User: The site I want an antibody to hold is awkward chemically: mostly helical, with aromatic and greasy side chains to bury, but a positive charge towards one side and a negative charge towards another. A binder has to cover the grease without leaving either charge unanswered. The target is a Rap1a/Tai family immunity protein from Bradyrhizobium, and the binder is an antibody Fv.
Target sequence: MLAHWGPAHAWNSASNLSGYCSTLIEELDKGVAPLSYRSVVCVTYFQGVGDALTKQAGANPASRCMADRYLNLDDLRHPRIFQEYLAKHPGRLDDVASDVIRDALEEACRQ
Starting heavy and light chains: VH: QVQLQESGPGLVKPSETLSLTCTVSGYSISHLIFWNWIRQPFGKGLEWMGYIVYRDLTIFNPSLKNRVTISRDTSKNQFSLKLSSVTAADTAVYYCARSEPPIGFDYWGQGTTVTVSS VL: DIQMTQSPSSLSASVGDRVTITCRASQDILSDLNWYQQKPGKAPKLLIYYASSLYSGVPSRFSGSGSGTDYTFTISSLQPEDIATYFCQQDFSNPLTFGGGTKLEIK

A model of the two together, with the target as the first chain:
Amino acid sequence: MLAHWGPAHAWNSASNLSGYCSTLIEELDKGVAPLSYRSVVCVTYFQGVGDALTKQAGANPASRCMADRYLNLDDLRHPRIFQEYLAKHPGRLDDVASDVIRDALEEACRQ
Amino acid sequence: QVQLQESGPGLVKPSETLSLTCTVSGYSISHLIFWNWIRQPFGKGLEWMGYIVYRDLTIFNPSLKNRVTISRDTSKNQFSLKLSSVTAADTAVYYCARSEPPIGFDYWGQGTTVTVSS
Amino acid sequence: DIQMTQSPSSLSASVGDRVTITCRASQDILSDLNWYQQKPGKAPKLLIYYASSLYSGVPSRFSGSGSGTDYTFTISSLQPEDIATYFCQQDFSNPLTFGGGTKLEIK
Repeated sequence: MLAHWGPAHAWNSASNLSGYCSTLIEELDKGVAPLSYRSVVCVTYFQGVGDALTKQAGANPASRCMADRYLNLDDLRHPRIFQEYLAKHPGRLDDVASDVIRDALEEACRQ
Repeated sequence: QVQLQESGPGLVKPSETLSLTCTVSGYSISHLIFWNWIRQPFGKGLEWMGYIVYRDLTIFNPSLKNRVTISRDTSKNQFSLKLSSVTAADTAVYYCARSEPPIGFDYWGQGTTVTVSS
Repeated sequence: DIQMTQSPSSLSASVGDRVTITCRASQDILSDLNWYQQKPGKAPKLLIYYASSLYSGVPSRFSGSGSGTDYTFTISSLQPEDIATYFCQQDFSNPLTFGGGTKLEIK
């Protein structure tokens, strides 16, 4: 997992990732192909976080739920869960994106 | 400190395949870093050729008409370019470069000149 | 493909002058715009990213501004070492594209 120790910067903040992922969601909803550069950024970020969570997943059902949601990017569930969480928590926009994603998936997996 | 260096033959015959390798030192490849190939014909502008990123996702410039392949070998910290069916129009300086969004190309190799000549 | 139209193509100015170079994208690129300096025989060097962010180690006389389709690069007080060709580049959409360049010379 790359640097989650510093203050959030434009390149790793939840706000910055949300911008990239809005482009991805819009393009997939409209059937646009090939994906734009911004969409590739969103996809690769979620793939990296999902792989890290998969490595950390144990027998705990909540951890497996979170890892499974990352591995299924084709249905836009992961980016949509992230965007919905941020809409409910606008104070998190300057936080590190990977921390916000983890919290968003934990919330979704409790439902 | 990150350093990139291109290597490969400086002369390639028409119709053959141009093959270059970029060796990365001073930094491990991570999932958000894009590894790019960019070329510049003498006295002309810069043309992005393609990148490789996490899980070997590759995107190529359609202007190159599917002649481009980019691959990587993470055990050697290298990524490579192949350009098939070259002509004199492919004569250029070839650069490897890295980017990490939203930062642009912040590290470049020194560039290597490839001449396509019979 | 997003076309980047850069102007002027060449520019002559005196030491101490304020220099302005413009770049227009063929569509909105949401400030995903970078500026590079290239000296003869050298690789390009990143100066500005995300339209207005100064890259680490770059002198503060360099700046960028703009949004949407119209972007501006400025050297506040031209120095002799600023002789170079300057390029804009967008990283909003694939393929990534560069402007045609502006060759800057000192009078």
What holds them together at the outset?

Expert: Everything here, structures and binding effects alike, is computed; nothing has been measured. Numbers run sequentially along each chain, H: and L: mark the binder's chains, and residues without a prefix are the target's. In the starting model, H:F34 and H:P101 cover Y37 and V41, with H:F34 also reaching V40. H:L32 lies on T44 and Y45, while H:R55 forms a salt bridge with D51, which H:Y54 also hydrogen-bonds. Across the site, L:D32 pairs with R38, and L:D91, L:N94 and L:L96 gather around Y37.

User: Start with H:L32R in CDR-H1, H:R55I in CDR-H2 and L:L96K in CDR-L3, all together. Does this variant confer improved recognition of the target?

Expert: No, recognition is predicted to worsen by a wide margin, so the starting design remains the running best. Before the changes, H:L32 covers T44 and Y45, H:R55 pairs with D51, and L:L96 rests on Y37. Afterwards the model gives no placement to trust, so the new contacts can't be read. One plausible reason is that two greasy contacts become charged while the charge facing D51 disappears, but the three changes can't be separated.

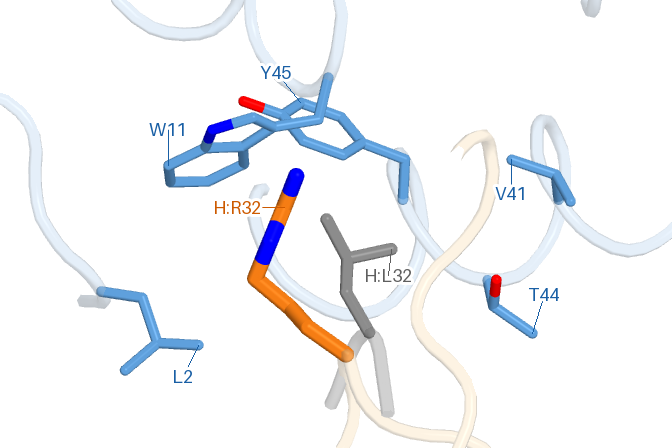
H:L32R near target L2, W11, V41, T44 and Y45, with the old side chain gray, the new one orange and the target blue; the variant is laid onto the earlier design's pose. Only one of the repeated predictions is pictured each time, with dashes for its possible hydrogen bonds; the text counts only contacts that most of the models share.

User: Next, H:F34Y in CDR-H1 with L:F92R in CDR-L3. Does the pair bring about stronger binding than that of the running best?

Expert: No, binding is predicted to weaken greatly, and neither change is kept. H:F34 begins against Y37, V40 and V41. L:F92 lies against R38 and also joins it backbone to backbone. The variant's pose is too uncertain to show what replaces these contacts. L:F92R does set a positive side chain near the positive R38, which may repel it, though H:F34Y could share the blame.

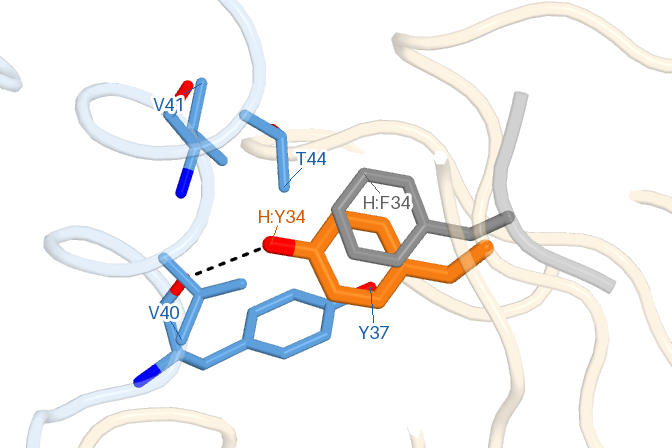
H:F34Y beside target Y37, V40, V41 and T44.

User: Now CDR-H3: H:S99F and H:P101K. Is binding to the target enhanced by this variant?

Expert: No, it is predicted to be much diminished, and the running best stands. H:S99 makes only slight contact with Y37, whereas H:P101 sits on Y37 and V41. With both changed, the model again offers no dependable pose. A charged lysine seems a poor substitute for proline against that greasy surface, but the bulk added by H:S99F may matter as well.

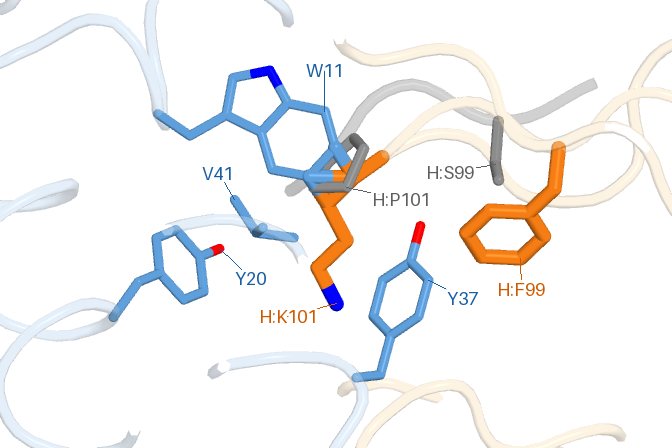
H:P101K and H:S99F near target W11, Y20, Y37 and V41.

User: Take H:H31F in CDR-H1 together with L:S93D in CDR-L3. Does this variant confer improved recognition?

Expert: Yes, recognition is predicted to improve, and both changes carry forward into a new running best. H:H31 touches G48; H:F31 touches G48 and Y45. L:S93 only grazes S36 and Y37, while L:D93 settles on S36. H:V53 loses its contact with T44. The larger aromatic ring plausibly suits Y45, but nothing here separates its share from that of L:S93D.

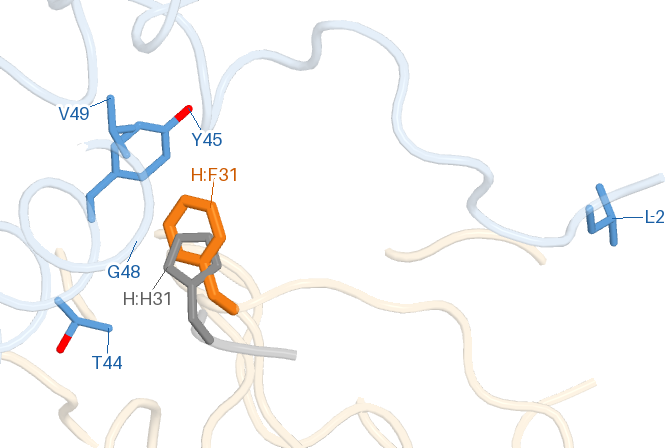
H:H31F near target L2, T44, Y45, G48 and V49.

User: On that design, try L:D91M alone, in CDR-L3. Does it bring about stronger binding than that of the running best?

Expert: No; predicted binding roughly matches the reference, so L:D91 stays. Aspartate and methionine both rest on Y37, and no other contact is recorded as changing. That suggests contact with the ring matters more here than a charge, since this aspartate has no charged partner.

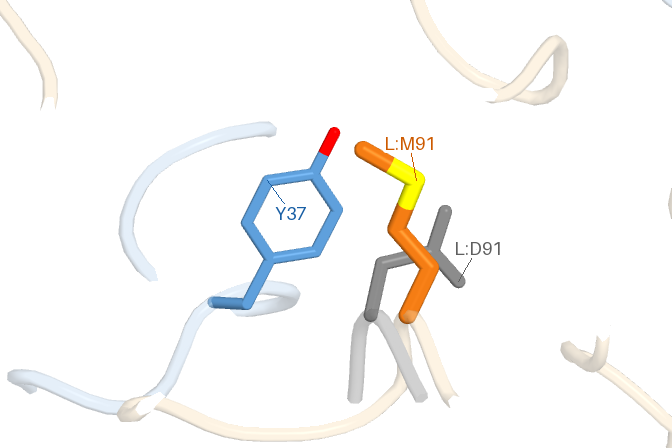
L:D91M against target Y37.

User: What about L:L30M in CDR-L1 with L:L96F in CDR-L3? Is binding enhanced?

Expert: No, it is predicted to be essentially unaltered, and the pair is set aside. L:L30 barely meets R38, and L:M30 has no steady contact. L:F96 keeps the hold on Y37 that L:L96 had. Elsewhere, H:Y51, H:L57 and H:I59 gain contact with V40, but H:E100 leaves W11, H:P101 leaves V41, and L:D32 loses its salt bridge with R38. These gains and losses may offset one another.

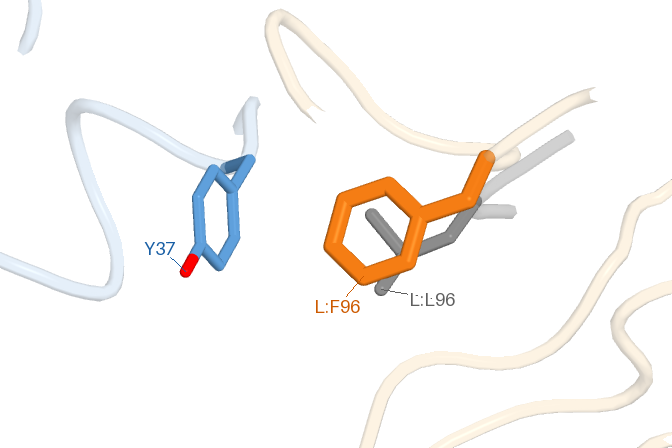
L:L96F against target Y37.

User: Back to the heavy chain: H:F31H in CDR-H1 and H:Y54S in CDR-H2. Does this variant confer improved recognition?

Expert: No, recognition is predicted to worsen greatly, and the running best is unchanged. H:H31 keeps G48 but gives up Y45. H:Y54 had covered T44, Q47, G48 and D51 and hydrogen-bonded D51; H:S54 is left with a hydrogen bond to Q47. The whole pose shifts too. Serine is probably too small to replace the tyrosine's broad contact, though the two changes are not told apart.

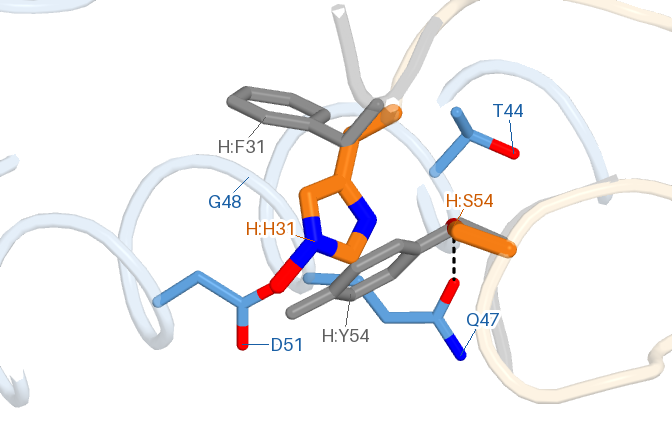
H:F31H and H:Y54S near target T44, Q47, G48 and D51, with the old binder laid onto the new pose.

User: Then H:F31W and H:L32T in CDR-H1, with H:R55N in CDR-H2. Does the trio bring about stronger binding than that of the running best?

Expert: No, binding is predicted to weaken, though less drastically than in the previous variant, and the trio is dropped. H:W31 holds G48 and adds V49 and A52, but loses Y45. H:T32 keeps Y45 while giving up V41 and T44. H:N55 still touches Q47, without the salt bridge to D51. The pose moves as well. Losing a charge pair and some greasy contact fits the decline, but no single change can be held responsible.

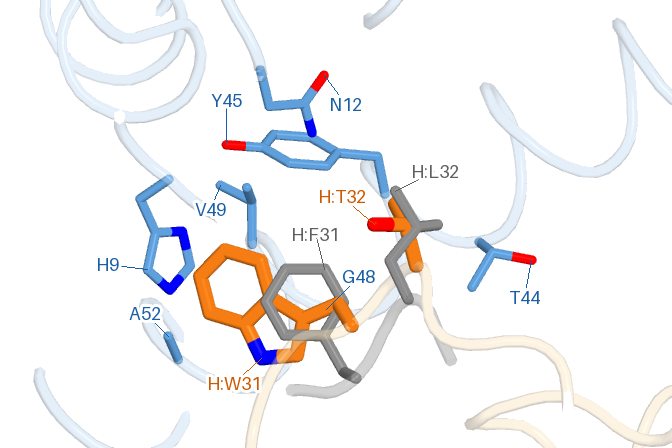
H:F31W and H:L32T near target H9, N12, T44, Y45, G48, V49 and A52.

User: Consider H:L32Y in CDR-H1, H:Y51H in CDR-H2 and L:F92I in CDR-L3. Is binding enhanced by this variant?

Expert: No, it is predicted to be far poorer, so all three original residues remain. H:L32 had covered V41, T44 and Y45, H:Y51 had met Y37, and L:F92 had lain on R38. No trustworthy pose emerges for their replacements. The contacts therefore don't explain the result, nor do they show which change does the most harm.

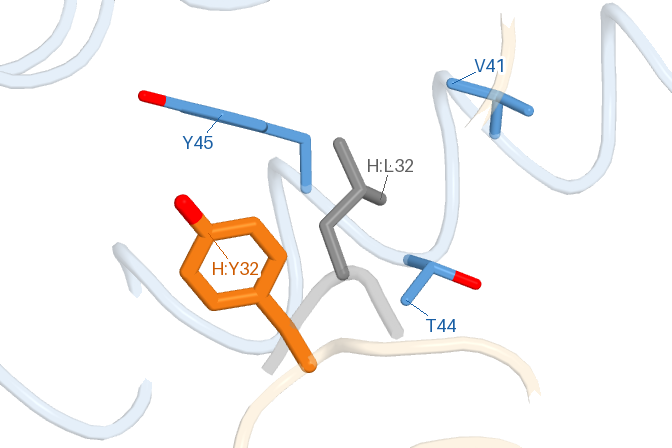
H:L32Y near target V41, T44 and Y45, laid onto the earlier design's pose.

User: Now H:Y54F and H:R55L in CDR-H2, plus H:P101V in CDR-H3. Does this variant confer improved recognition?

Expert: No, recognition is predicted to be far worse, and the running best holds. H:F54 keeps only Q47, losing T44, G48 and D51 along with the hydrogen bond to D51. H:L55 has no salt bridge and merely brushes L71 and L73. H:V101 stays on Y37 but leaves V41. Together, the changes near D51 remove both a hydroxyl and a charge, a likely cost beside an acidic residue, although H:P101V may contribute.

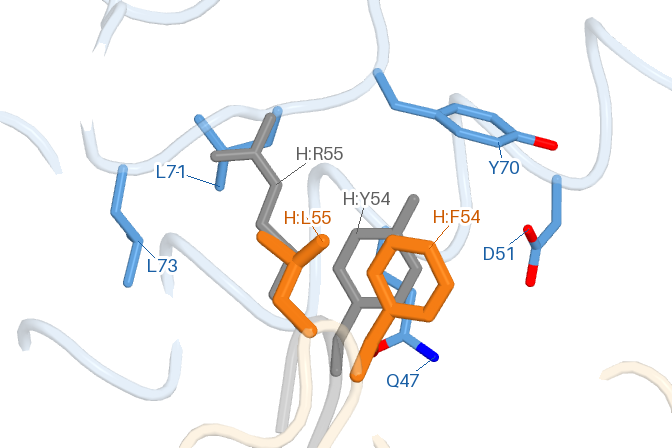
H:Y54F and H:R55L near target Q47, D51, Y70, L71 and L73, with the old binder laid onto the new pose.

User: A single change in CDR-H2: H:L57Q. Does it bring about stronger binding than that of the running best?

Expert: Yes, stronger binding is predicted, and H:Q57 joins the running best. H:L57 hardly touches V40 and T44; H:Q57 hydrogen-bonds to Q47. On the light chain, L:L30 and L:D32 also gain contact with R38. As the only change, H:L57Q earns the predicted gain, probably because a polar side chain suits the polar Q47 better than leucine does.

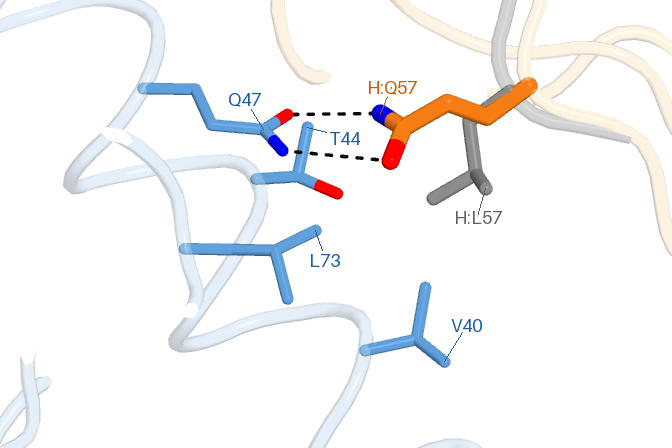
H:L57Q near target V40, T44, Q47 and L73.

User: On the light chain, make L:L30I in CDR-L1 with L:D91H and L:N94H in CDR-L3. Is binding enhanced?

Expert: Yes, it is predicted to be enhanced, and all three changes carry forward. L:I30 keeps the contact with R38, and L:H91 keeps the one with Y37. L:H94 also stays on Y37 while its side chain hydrogen-bonds to the backbone of L35. L:Y50 gains a hydrogen bond to R38, and H:P101 trades Y37 for Y20, while H:L32 leaves V41. Histidine's mix of ring and polar character may suit this edge, but the gain belongs to the trio.

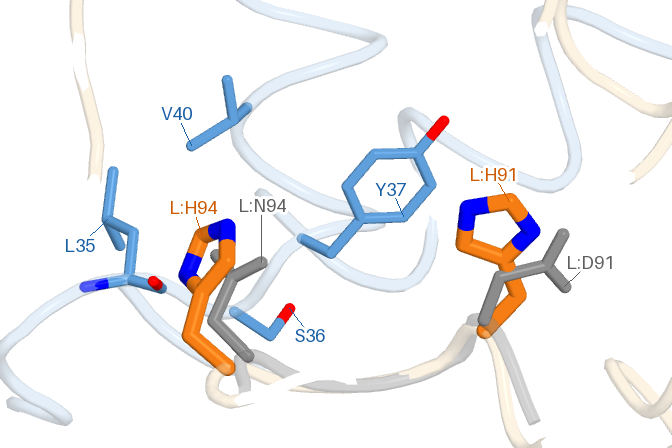
L:N94H and L:D91H near target L35, S36, Y37 and V40.

User: From there, H:Y54H in CDR-H2 and L:H94Y in CDR-L3. Does this variant confer improved recognition?

Expert: No, recognition is predicted to worsen greatly, so H:Y54 and L:H94 stay. H:H54 keeps its hydrogen bond to D51 and its contacts with Q47 and G48, but no longer covers T44. L:Y94 gains V40 yet loses the hydrogen bond to L35's backbone. L:I30 and L:Y50 also lose their hold on R38. The smaller ring at H:54 and the missing bond at L:94 are both candidate causes, and they remain unseparated.

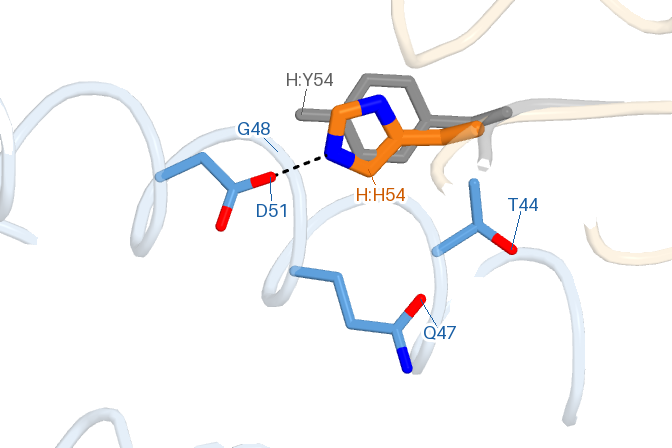
H:Y54H near target T44, Q47, G48 and D51.

User: Try H:F34L in CDR-H1 with H:R55Y in CDR-H2. Does the pair bring about stronger binding than that of the running best?

Expert: No, binding is predicted to weaken greatly, and neither change is adopted. H:L34 holds Y37 but gives up V40 and V41, where H:F34 had reached all three. H:Y55 still touches Q47, without the salt bridge to D51. The pose shifts, and H:Q57 loses its hydrogen bond to Q47. A smaller greasy side chain and a missing positive charge both plausibly hurt, in unknown proportion.

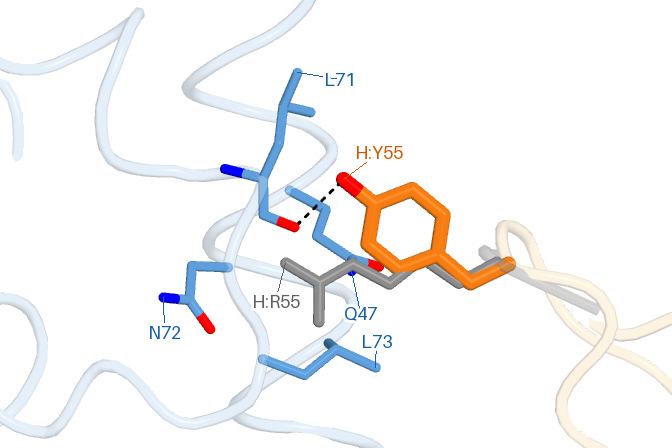
H:R55Y near target Q47, L71, N72 and L73, with the old binder laid onto the new pose.

User: Now H:V53I alone, in CDR-H2. Is binding enhanced?

Expert: No, it is predicted to be essentially unaltered, so H:V53 remains. The valine only just reaches T44; the slightly larger isoleucine rests on it properly. L:H91 also gains a hydrogen bond to Y37. Neither addition shifts the prediction noticeably, and the contacts don't say why.

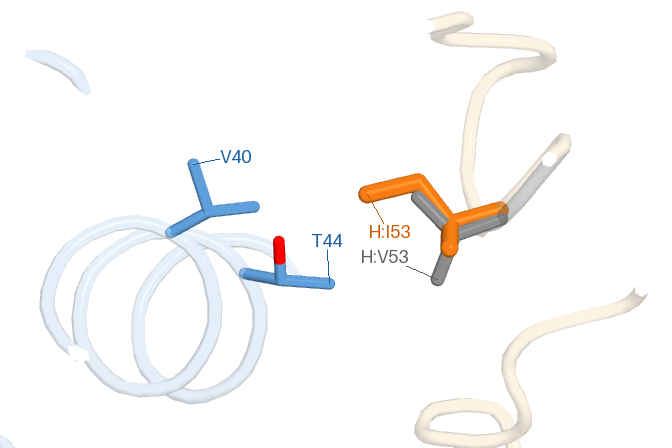
H:V53I near target V40 and T44.

User: And H:P101F alone, in CDR-H3. Does it confer improved recognition?

Expert: No, recognition is predicted to worsen, and H:P101 is retained. H:F101 keeps Y20 and V41 and even adds Y37. Around it, however, H:F31 loses Y45, H:F34 loses V41 and L:I30 loses R38. The extra bulk probably disturbs neighboring contacts, so a fuller local contact need not mean a better interface.

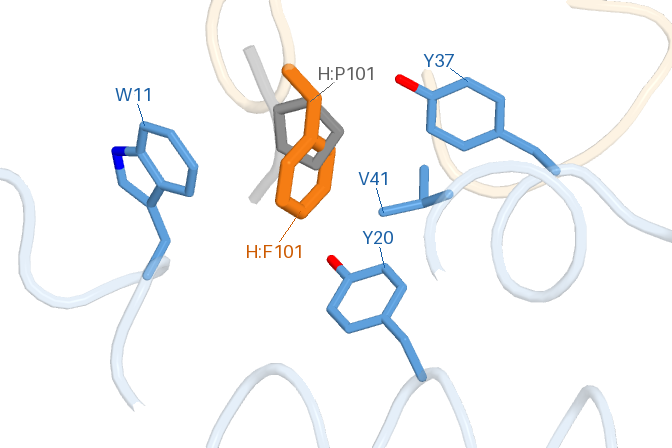
H:P101F near target W11, Y20, Y37 and V41.

User: Which design stands at the end, and how does it differ from the start?

Expert: The overall best is the design with H:H31F, H:L57Q, L:L30I, L:D91H, L:S93D and L:N94H. It is predicted to bind far better than the start, with a confidently modelled interface, though whether it binds in reality is unknown.
Final heavy and light chains: VH: QVQLQESGPGLVKPSETLSLTCTVSGYSISFLIFWNWIRQPFGKGLEWMGYIVYRDQTIFNPSLKNRVTISRDTSKNQFSLKLSSVTAADTAVYYCARSEPPIGFDYWGQGTTVTVSS VL: DIQMTQSPSSLSASVGDRVTITCRASQDIISDLNWYQQKPGKAPKLLIYYASSLYSGVPSRFSGSGSGTDYTFTISSLQPEDIATYFCQQHFDHPLTFGGGTKLEIK

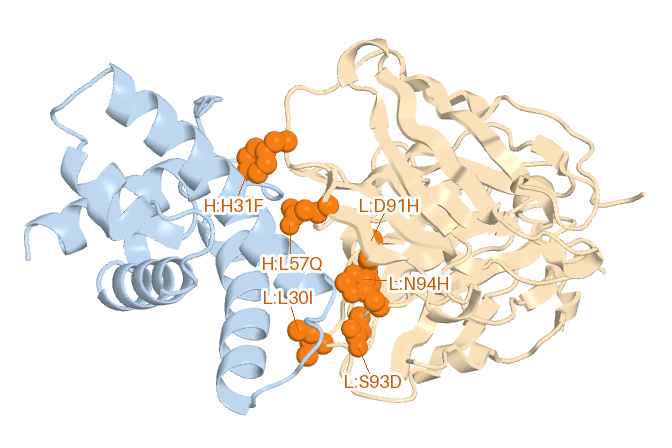
The whole final complex, with the target pale blue, the binder pale orange and the side chains that differ from the start shown as orange spheres.

User: So what does this target want from a binder?

Expert: The predictions favor a greasy, aromatic center with polar or charged groups at its edges. At the center, H:F34 covers Y37, V40 and V41; tyrosine and leucine there both appear in much poorer variants, though always with another change. H:L32 serves T44 and Y45, and its arginine, threonine and tyrosine replacements all come in losing combinations. Phenylalanine at H:31 looks best for Y45 and G48, again without an isolated test. H:P101 is better supported: phenylalanine alone is predicted to do worse, so compactness seems to count.

Near D51, the predictions favor keeping H:Y54 for its broad contact and hydrogen bond, and H:R55 for its positive charge. Every variant that replaces either one loses, though never in isolation. Beside them, glutamine at H:57 has the clearest support, since it improves the prediction alone by reaching Q47.

Around R38, a negative L:D32 and a hydrogen-bonding L:Y50 fit the charge, while L:F92 adds contact; arginine there is best avoided, with the caveat that it was changed in company. Y37 accepts several neighbors: L:91 tolerates methionine in place of aspartate, and L:96 appears to tolerate phenylalanine. Histidine at L:94 is favored for joining ring contact to a hydrogen bond with L35's backbone, although its gain is shared with L:L30I and L:D91H. Above all, the predictions warn against giving up the charge facing D51, placing charge against the greasy center, or adding bulk at H:101.